Client: Which surface does my binder cover? The target is oxalate decarboxylase OxdD from Bacillota, possibly just one domain of it: MKTERVENMCGGEGHVIIKHILGETELNGKCGLYAEVTLEPGCTLGYHEHHGESETYYILSGEGMYDDNGNSRAVKAGDVTYTPDNCGHGLLNTGLEDLVFMALIIKE

My starting design is a 67-residue minibinder: GKKEAKKLYKEAKALLKKAMKKGKKDKKLSKVFARYEKVLEKAAKNLEKNRKVFEELAEKFKAYLAQ

Predicted starting complex, target first:
Amino acid sequence: MKTERVENMCGGEGHVIIKHILGETELNGKCGLYAEVTLEPGCTLGYHEHHGESETYYILSGEGMYDDNGNSRAVKAGDVTYTPDNCGHGLLNTGLEDLVFMALIIKE
Amino acid sequence: GKKEAKKLYKEAKALLKKAMKKGKKDKKLSKVFARYEKVLEKAAKNLEKNRKVFEELAEKFKAYLAQ
């Protein structure tokens, strides 16, 4: 598994830690990403849109404010989000502990 | 509307200042609260859109202060 740290991802505050569960070979051009993502308190995965793909988050622990195509809602452990093709989303850790979630990008 | 969102922003900011003072000797929390200060400043550029962010952060800061 390969872990990366991305500063100000999609214009968000702080950094995003991405632990890739699958490599390029296993994704086989069918998925853009399957990763465990960590946002430290106050870190934001900035708002961004998906084109030719969809993205699902499955929240493992922590809590945050999720921007769902311009509409905000709280999310917590156990919650699932889905961003369809041509829609956008973002996620801010609003807690005092790490926000950890699985991210899956499915290509069209 | 915007007037209410600005009030919520000011409340969250005031609570954060109290949280920063309470947590000042904890280096990890101090860094977290400094980051939240930047988050609030950025969110204030669109007060109405970020109304729920102000509410959520205020609740977290209140909970911390009550400990």

Consultant: It covers a patch of strands and loops with several acidic side chains. The binder's second helix lies against target Glu13, Pro41 and Gly42, and its third crosses target Met65, Leu92 and Thr94. Nothing here is measured: all structures and outcomes come from computational prediction.

Client: What happens to binding if we mutate the binder with Arg35→His?

Consultant: It is predicted to get much weaker. Arg35 rests against target Glu13, Gly42 and Cys43 and hydrogen-bonds to the Pro41 backbone. Histidine gains a bond to Glu13 but loses Cys43 and Pro41, probably for lack of reach.

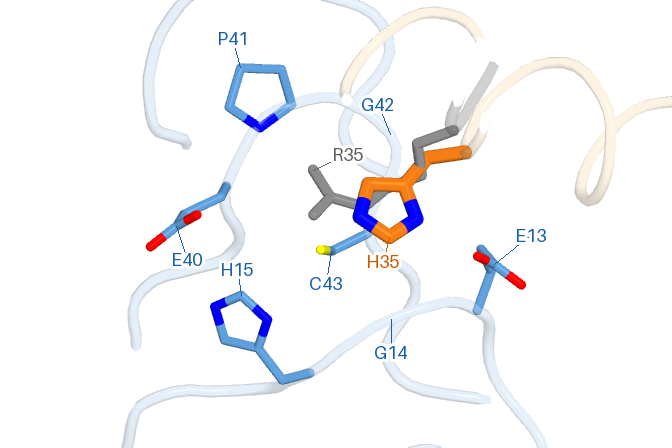
Arg35→His near target Glu13, Pro41, Gly42 and Cys43, with the old side chain gray, the new one orange and target residues blue. The close-ups each come from a single predicted structure, whose polar contacts are dashed; a bond that most other predictions lack is treated as absent in the text.

Client: Is Phe33→Leu/Lys52→Arg an upgrade or a downgrade?

Consultant: A predicted downgrade. Leucine loses Phe33's faint contact with target Leu96. Arginine, like Lys52, lies against target Met65 and bonds to the Ser72 backbone. These small differences don't reveal which mutation is responsible.

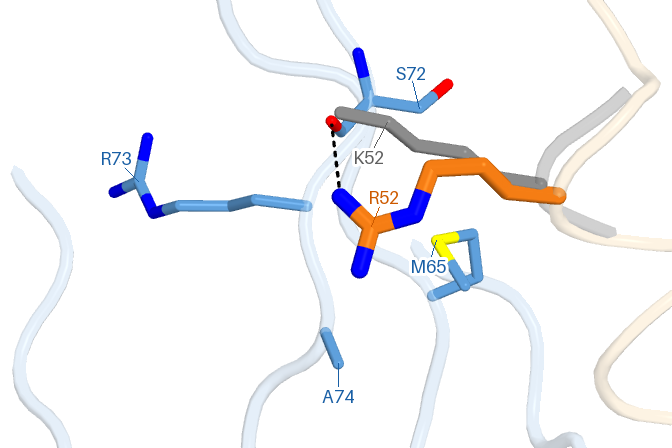
Lys52→Arg beside target Met65 and Ser72.

Client: Is Lys38→His/Lys49→Leu an improvement or a regression?

Consultant: A regression, as modelled. His38 keeps the contact with target Glu13 and adds a hydrogen bond, but Leu49 gives up the salt bridge to target Asp67. That lost charge pair is a plausible cause, though this step doesn't isolate it.

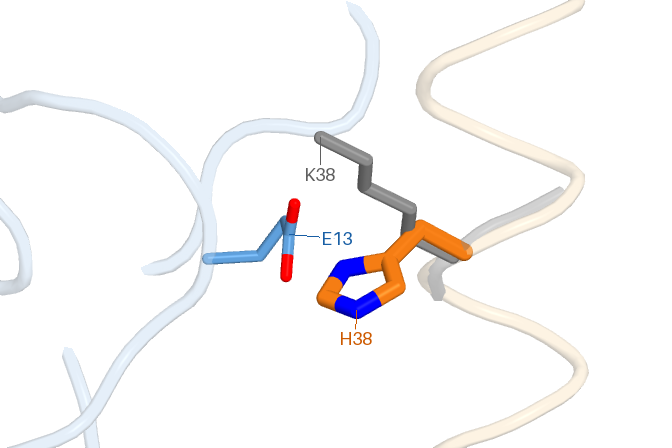
Lys38→His beside target Glu13.

Client: What happens with Lys52→Tyr?

Consultant: Predicted binding weakens. The ring still touches target Met65, but lysine's hydrogen bond to the target Ser72 backbone disappears, suggesting that packing alone is not enough here.

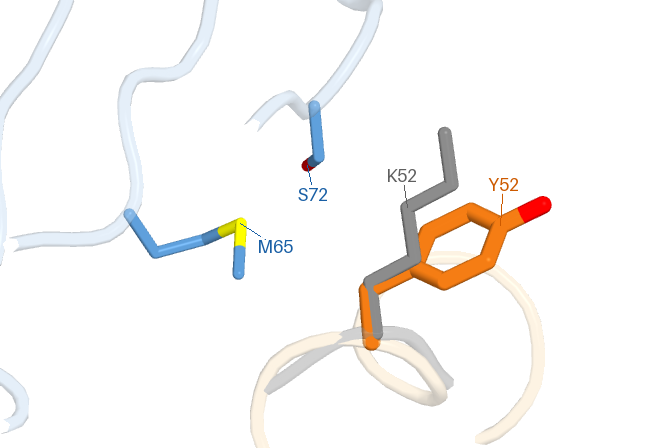
Lys52→Tyr beside target Met65 and Ser72.

Client: Would Lys42→Leu/Lys52→Asn be an upgrade or a downgrade?

Consultant: A computed downgrade. Leu42 cannot make lysine's bond to the target Gly11 backbone and only grazes target Glu13. Asn52 stays against target Met65 but loses Ser72. Either missing bond could matter.

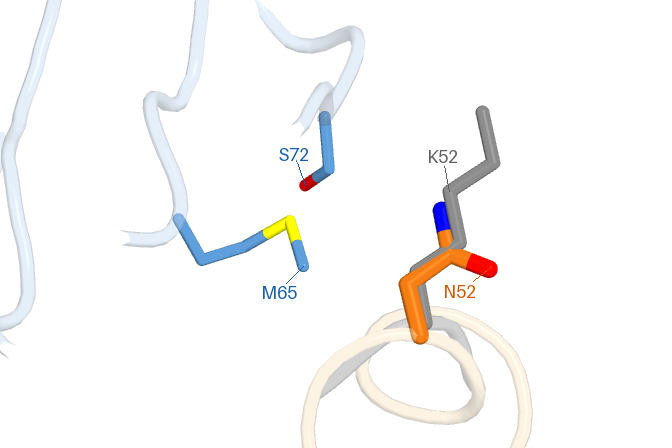
Lys52→Asn beside target Met65 and Ser72.

Client: Is Lys38→Met/Lys49→Glu an improvement or a regression?

Consultant: A large predicted regression. The model cannot place this binder reliably, so its new contacts are unknown. Both lysines faced acids, target Glu13 and Asp67, and glutamate at binder position 49 would plausibly turn attraction into repulsion.

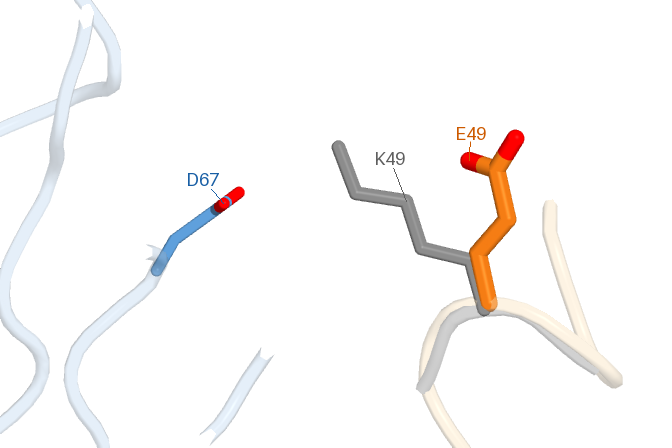
Lys49→Glu near target Asp67, with the variant laid onto the earlier design's pose.

Client: What does Arg35→Trp/Lys52→Tyr do to binding?

Consultant: It is expected to fall sharply, and no dependable binding arrangement emerges. Tyr52 alone cost less, so tryptophan probably adds to the damage. Its bulky ring may fit poorly where arginine lay along target Pro41 through Cys43.

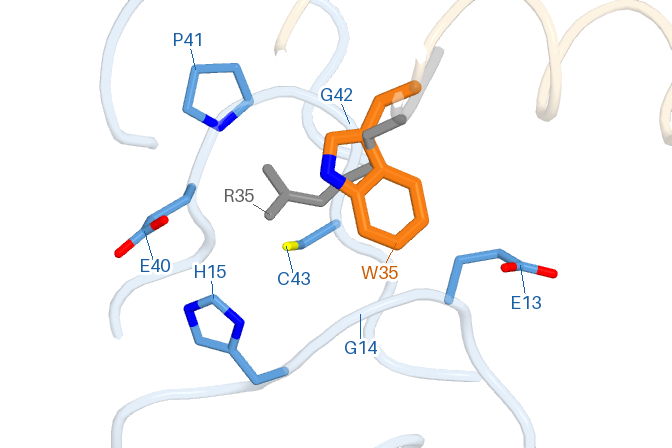
Arg35→Trp near target Glu13, Pro41, Gly42 and Cys43.

Client: Is Lys52→Ile an upgrade or a downgrade?

Consultant: A steep downgrade in the prediction. Isoleucine keeps the contact with target Met65 and cannot bond to Ser72. Tyrosine lost the same bond, so the contacts don't explain why this drop is larger.

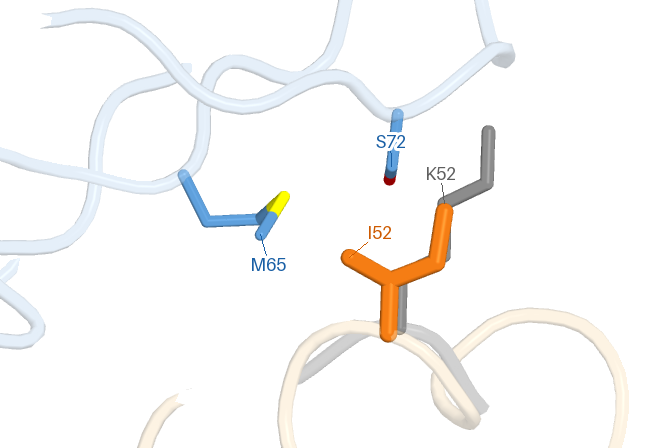
Lys52→Ile beside target Met65 and Ser72.

Client: And Lys52→Asn by itself: improvement or regression?

Consultant: A predicted regression. Asparagine touches target Met65 but, although polar, seems too short to reach the Ser72 backbone. This mutation is costly even with binder Lys42 intact. The starting design is still the current lead.

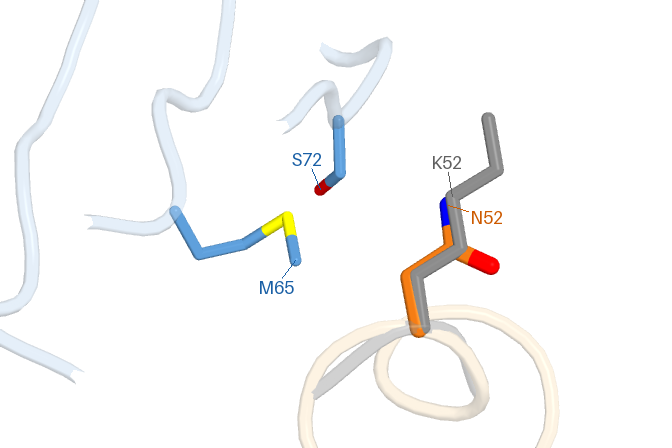
Lys52→Asn on its own, beside target Met65 and Ser72.

Client: What happens if we go with Lys60→Asn?

Consultant: Predicted binding improves. Lys60 formed a salt bridge with target Glu63, whereas asparagine bonds to the target Thr94 backbone. Binder Tyr36 gains a bond to that backbone too, so the shorter side chain may let the binder settle better against this loop. This becomes the current lead, and we build on it.

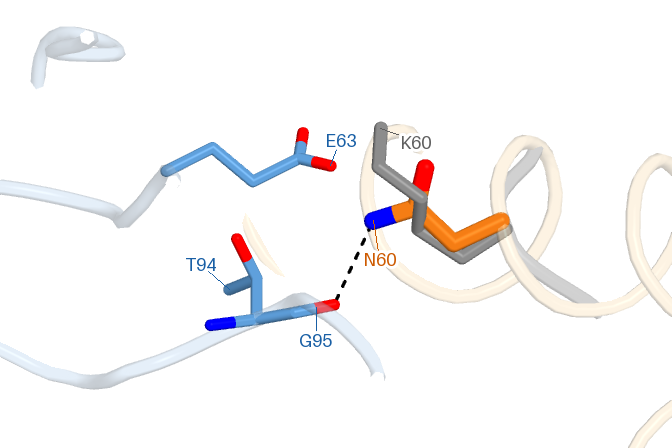
Lys60→Asn near target Glu63, Thr94 and Gly95.

Client: Is adding Leu57→Gln an upgrade or a downgrade?

Consultant: A major downgrade, as computed. Leucine packs against target Thr94, which glutamine hardly reaches. Binder Asn60 gains a bond to target Glu63, but binder Tyr36 loses its bond to Thr94, and contacts with target Gly42 and Ser72 loosen. Leucine's nonpolar bulk probably steadies the surrounding interface.

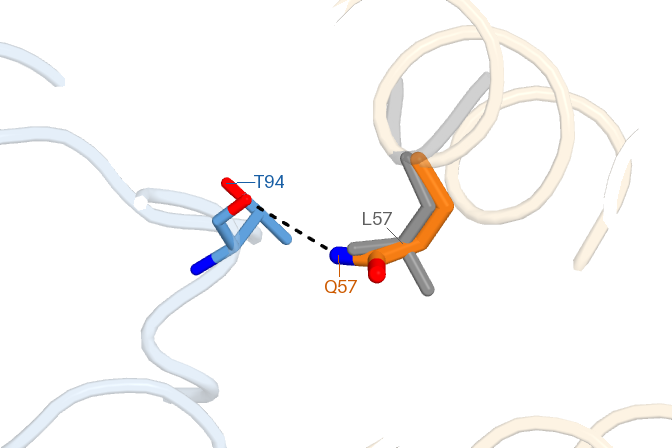
Leu57→Gln beside target Thr94.

Client: Is Phe33→Leu/Tyr36→Leu an improvement or a regression over the current lead?

Consultant: A modelled regression. Tyr36 bonds to the backbone of target Gly42, Asn93, Thr94 and Gly95, while leucine merely touches Gly42. Leu33 also eases away from target Leu96, and binder Lys49 loses its salt bridge. The missing tyrosine network is the likeliest cause, though it isn't isolated.

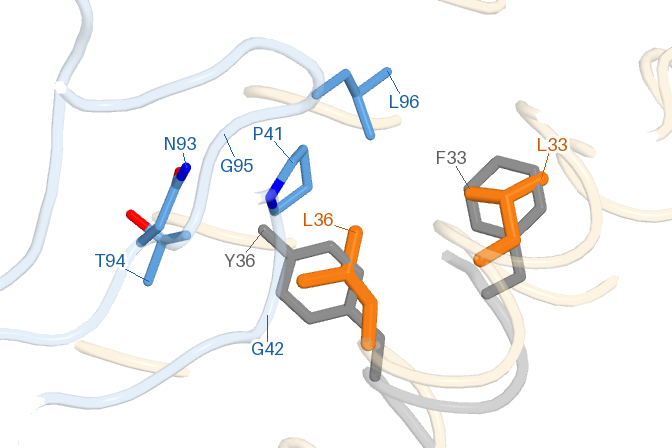
Tyr36→Leu and Phe33→Leu near target Pro41, Gly42 and Asn93 through Leu96.

Client: What happens with Phe33→Ile/Tyr36→Arg?

Consultant: Binding is predicted to weaken greatly, and the binder's placement becomes uncertain. Both aromatic rings are gone, one from target Leu96 and one from between target Pro41 and Thr94. Arginine can donate hydrogen bonds, but may not reproduce tyrosine's shape.

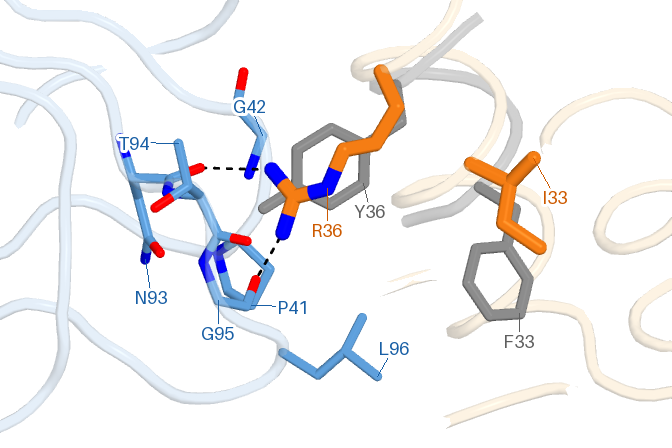
Tyr36→Arg and Phe33→Ile near target Pro41, Gly42 and Asn93 through Leu96.

Client: Is Arg35→Tyr/Leu57→Gln an upgrade or a downgrade?

Consultant: A large predicted downgrade, with no trustworthy model of the complex. The pair replaces the residues that held target Pro41 through Cys43 and Thr94. Gln57 was already very costly alone, so tyrosine's share is unclear.

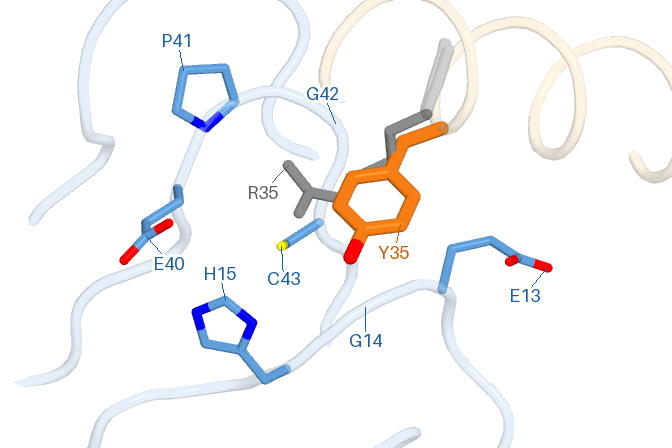
Arg35→Tyr near target Glu13, Pro41, Gly42 and Cys43.

Client: Is Val39→Gln/Lys42→Arg an improvement or a regression?

Consultant: A severe regression in the model. Val39 sits against target Glu13, Gly42 and Leu92. Glutamine keeps Leu92, touches target Thr44 and bonds to the Gly42 and Asn93 backbone. Arg42 retains the bond to target Gly11 and adds a salt bridge to Glu13. These gains don't explain the result; perhaps burying a larger polar group in valine's place costs more than the bonds repay.

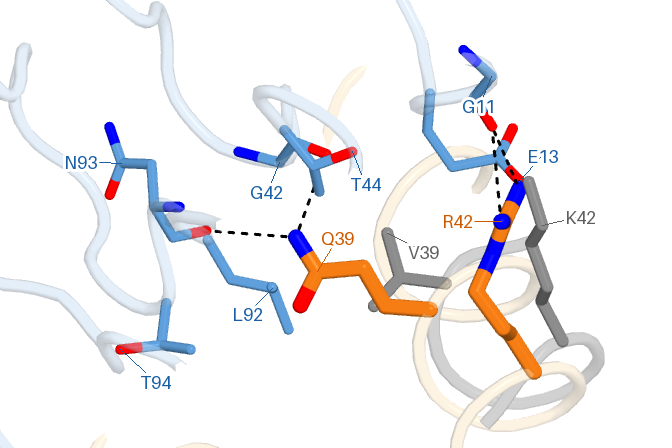
Val39→Gln and Lys42→Arg near target Gly11, Glu13, Gly42, Thr44, Leu92 and Asn93.

Client: What happens to binding with Arg35→Lys?

Consultant: It gets much weaker, according to the prediction. Lysine keeps the positive charge and still touches target Gly42 and Cys43, but loses Glu13 and the Pro41 backbone bond. Histidine also lost that bond, which suggests arginine's long reach and flat, hydrogen-bonding tip both matter.

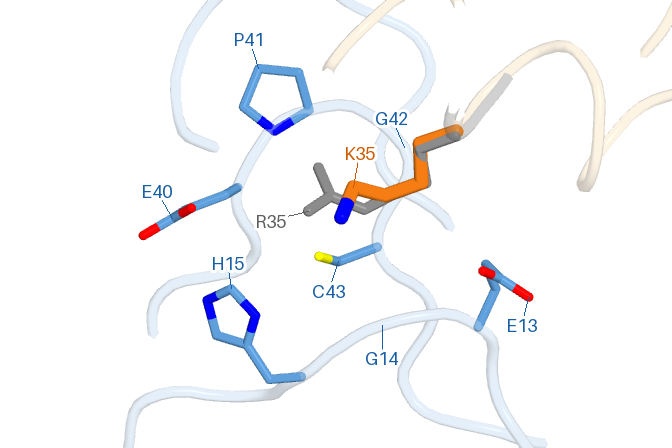
Arg35→Lys near target Glu13, Pro41, Gly42 and Cys43.

Client: Is Asn60→Leu an upgrade or a downgrade?

Consultant: Neither; it is predicted to be a sideways move. Leucine trades the bond to target Thr94 for packing against target Gly95 and Leu96. Binder Tyr36 also loses its Thr94 bond, and binder Val39 and Tyr64 lose some packing. The new nonpolar contact may offset those losses, so asparagine's bond looks replaceable. The current lead keeps Asn60.

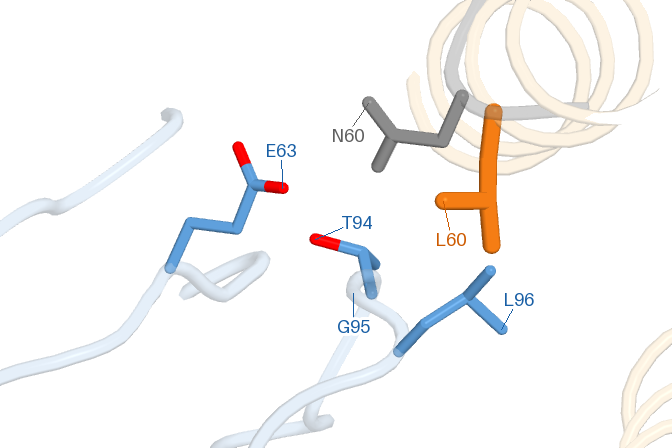
Asn60→Leu near target Glu63, Thr94, Gly95 and Leu96.

Client: Is Tyr36→Trp/Glu56→Gln an improvement or a regression?

Consultant: A large computed regression. Tryptophan spreads onto target Gly95 and Leu96 but keeps only the Asn93 bond from tyrosine's network, while binder Val39 and Val53 lose some packing. Gln56 still touches target Met65 and Thr94 and removes a negative charge near target Glu63. I suspect the bigger ring, but the mutations aren't separated.

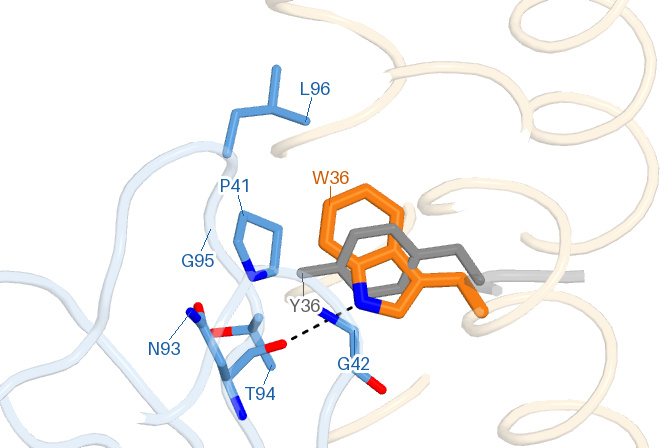
Tyr36→Trp near target Pro41, Gly42 and Asn93 through Leu96.

Client: What happens if we go with Lys28→Arg/Glu56→Val?

Consultant: Binding is predicted to improve. Lys28 had no lasting target contact, while arginine bonds to the target Leu96 backbone. Valine keeps Glu56's packing against target Met65 and Thr94 without a like charge beside Glu63, and binder Asn60 now bonds to Glu63. Either mutation or both could bring the gain, and both are carried forward.

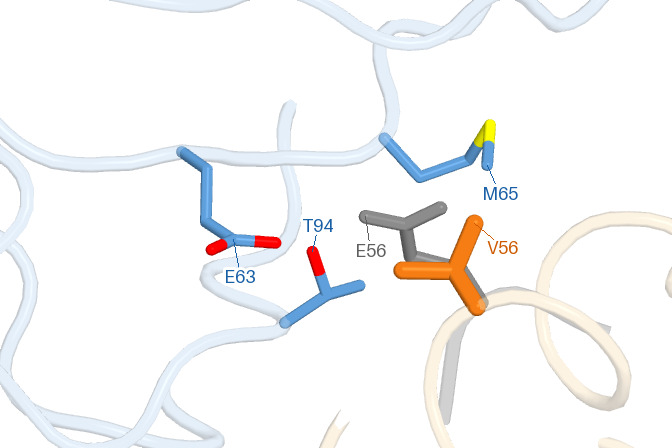
Glu56→Val near target Glu63, Met65 and Thr94.

Client: Which design comes out best overall?

Consultant: The one carrying Lys28→Arg/Glu56→Val/Lys60→Asn. It has a confidently modelled interface and is predicted to bind better than the start: GKKEAKKLYKEAKALLKKAMKKGKKDKRLSKVFARYEKVLEKAAKNLEKNRKVFEVLAENFKAYLAQ

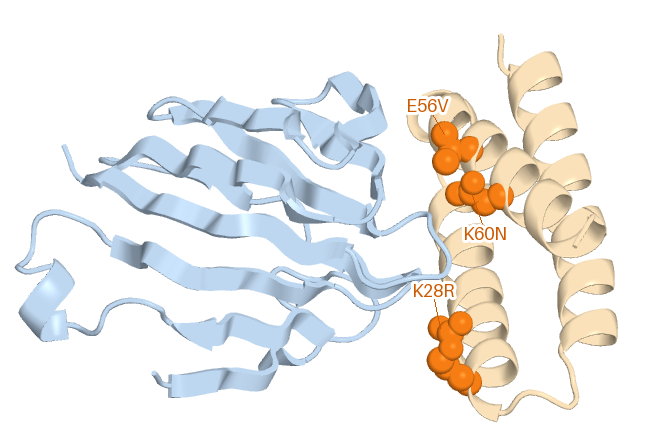
The whole final complex, with the target pale blue, the binder pale orange and the side chains that differ from the start as orange spheres.

Client: So what does this target want from a binder?

Consultant: The predictions favor side chains that reach its exposed backbone: Arg35 for target Pro41, Tyr36 for target Gly42 and Asn93 through Gly95, and Lys52 for target Ser72. Between them, they favor nonpolar packing against target Met65, Leu92 and Thr94, with good support for Leu57, indirect support for Val39, and Val53 in contact but untested. Binder Phe33 against target Leu96, and Lys38 and Lys49 facing target acids, seem worth keeping, though none was changed alone.

At binder position 60, the predictions prefer neutral asparagine or leucine to lysine, and they favor Arg28 and Val56 as a pair. They argue against replacing Arg35, even with lysine, against swapping the Tyr36 ring, and against polar residues at binder positions 39 and 57 or an acid facing target Asp67. An extra hydrogen bond or salt bridge is no guarantee of better predicted binding, and fit appears to matter at least as much.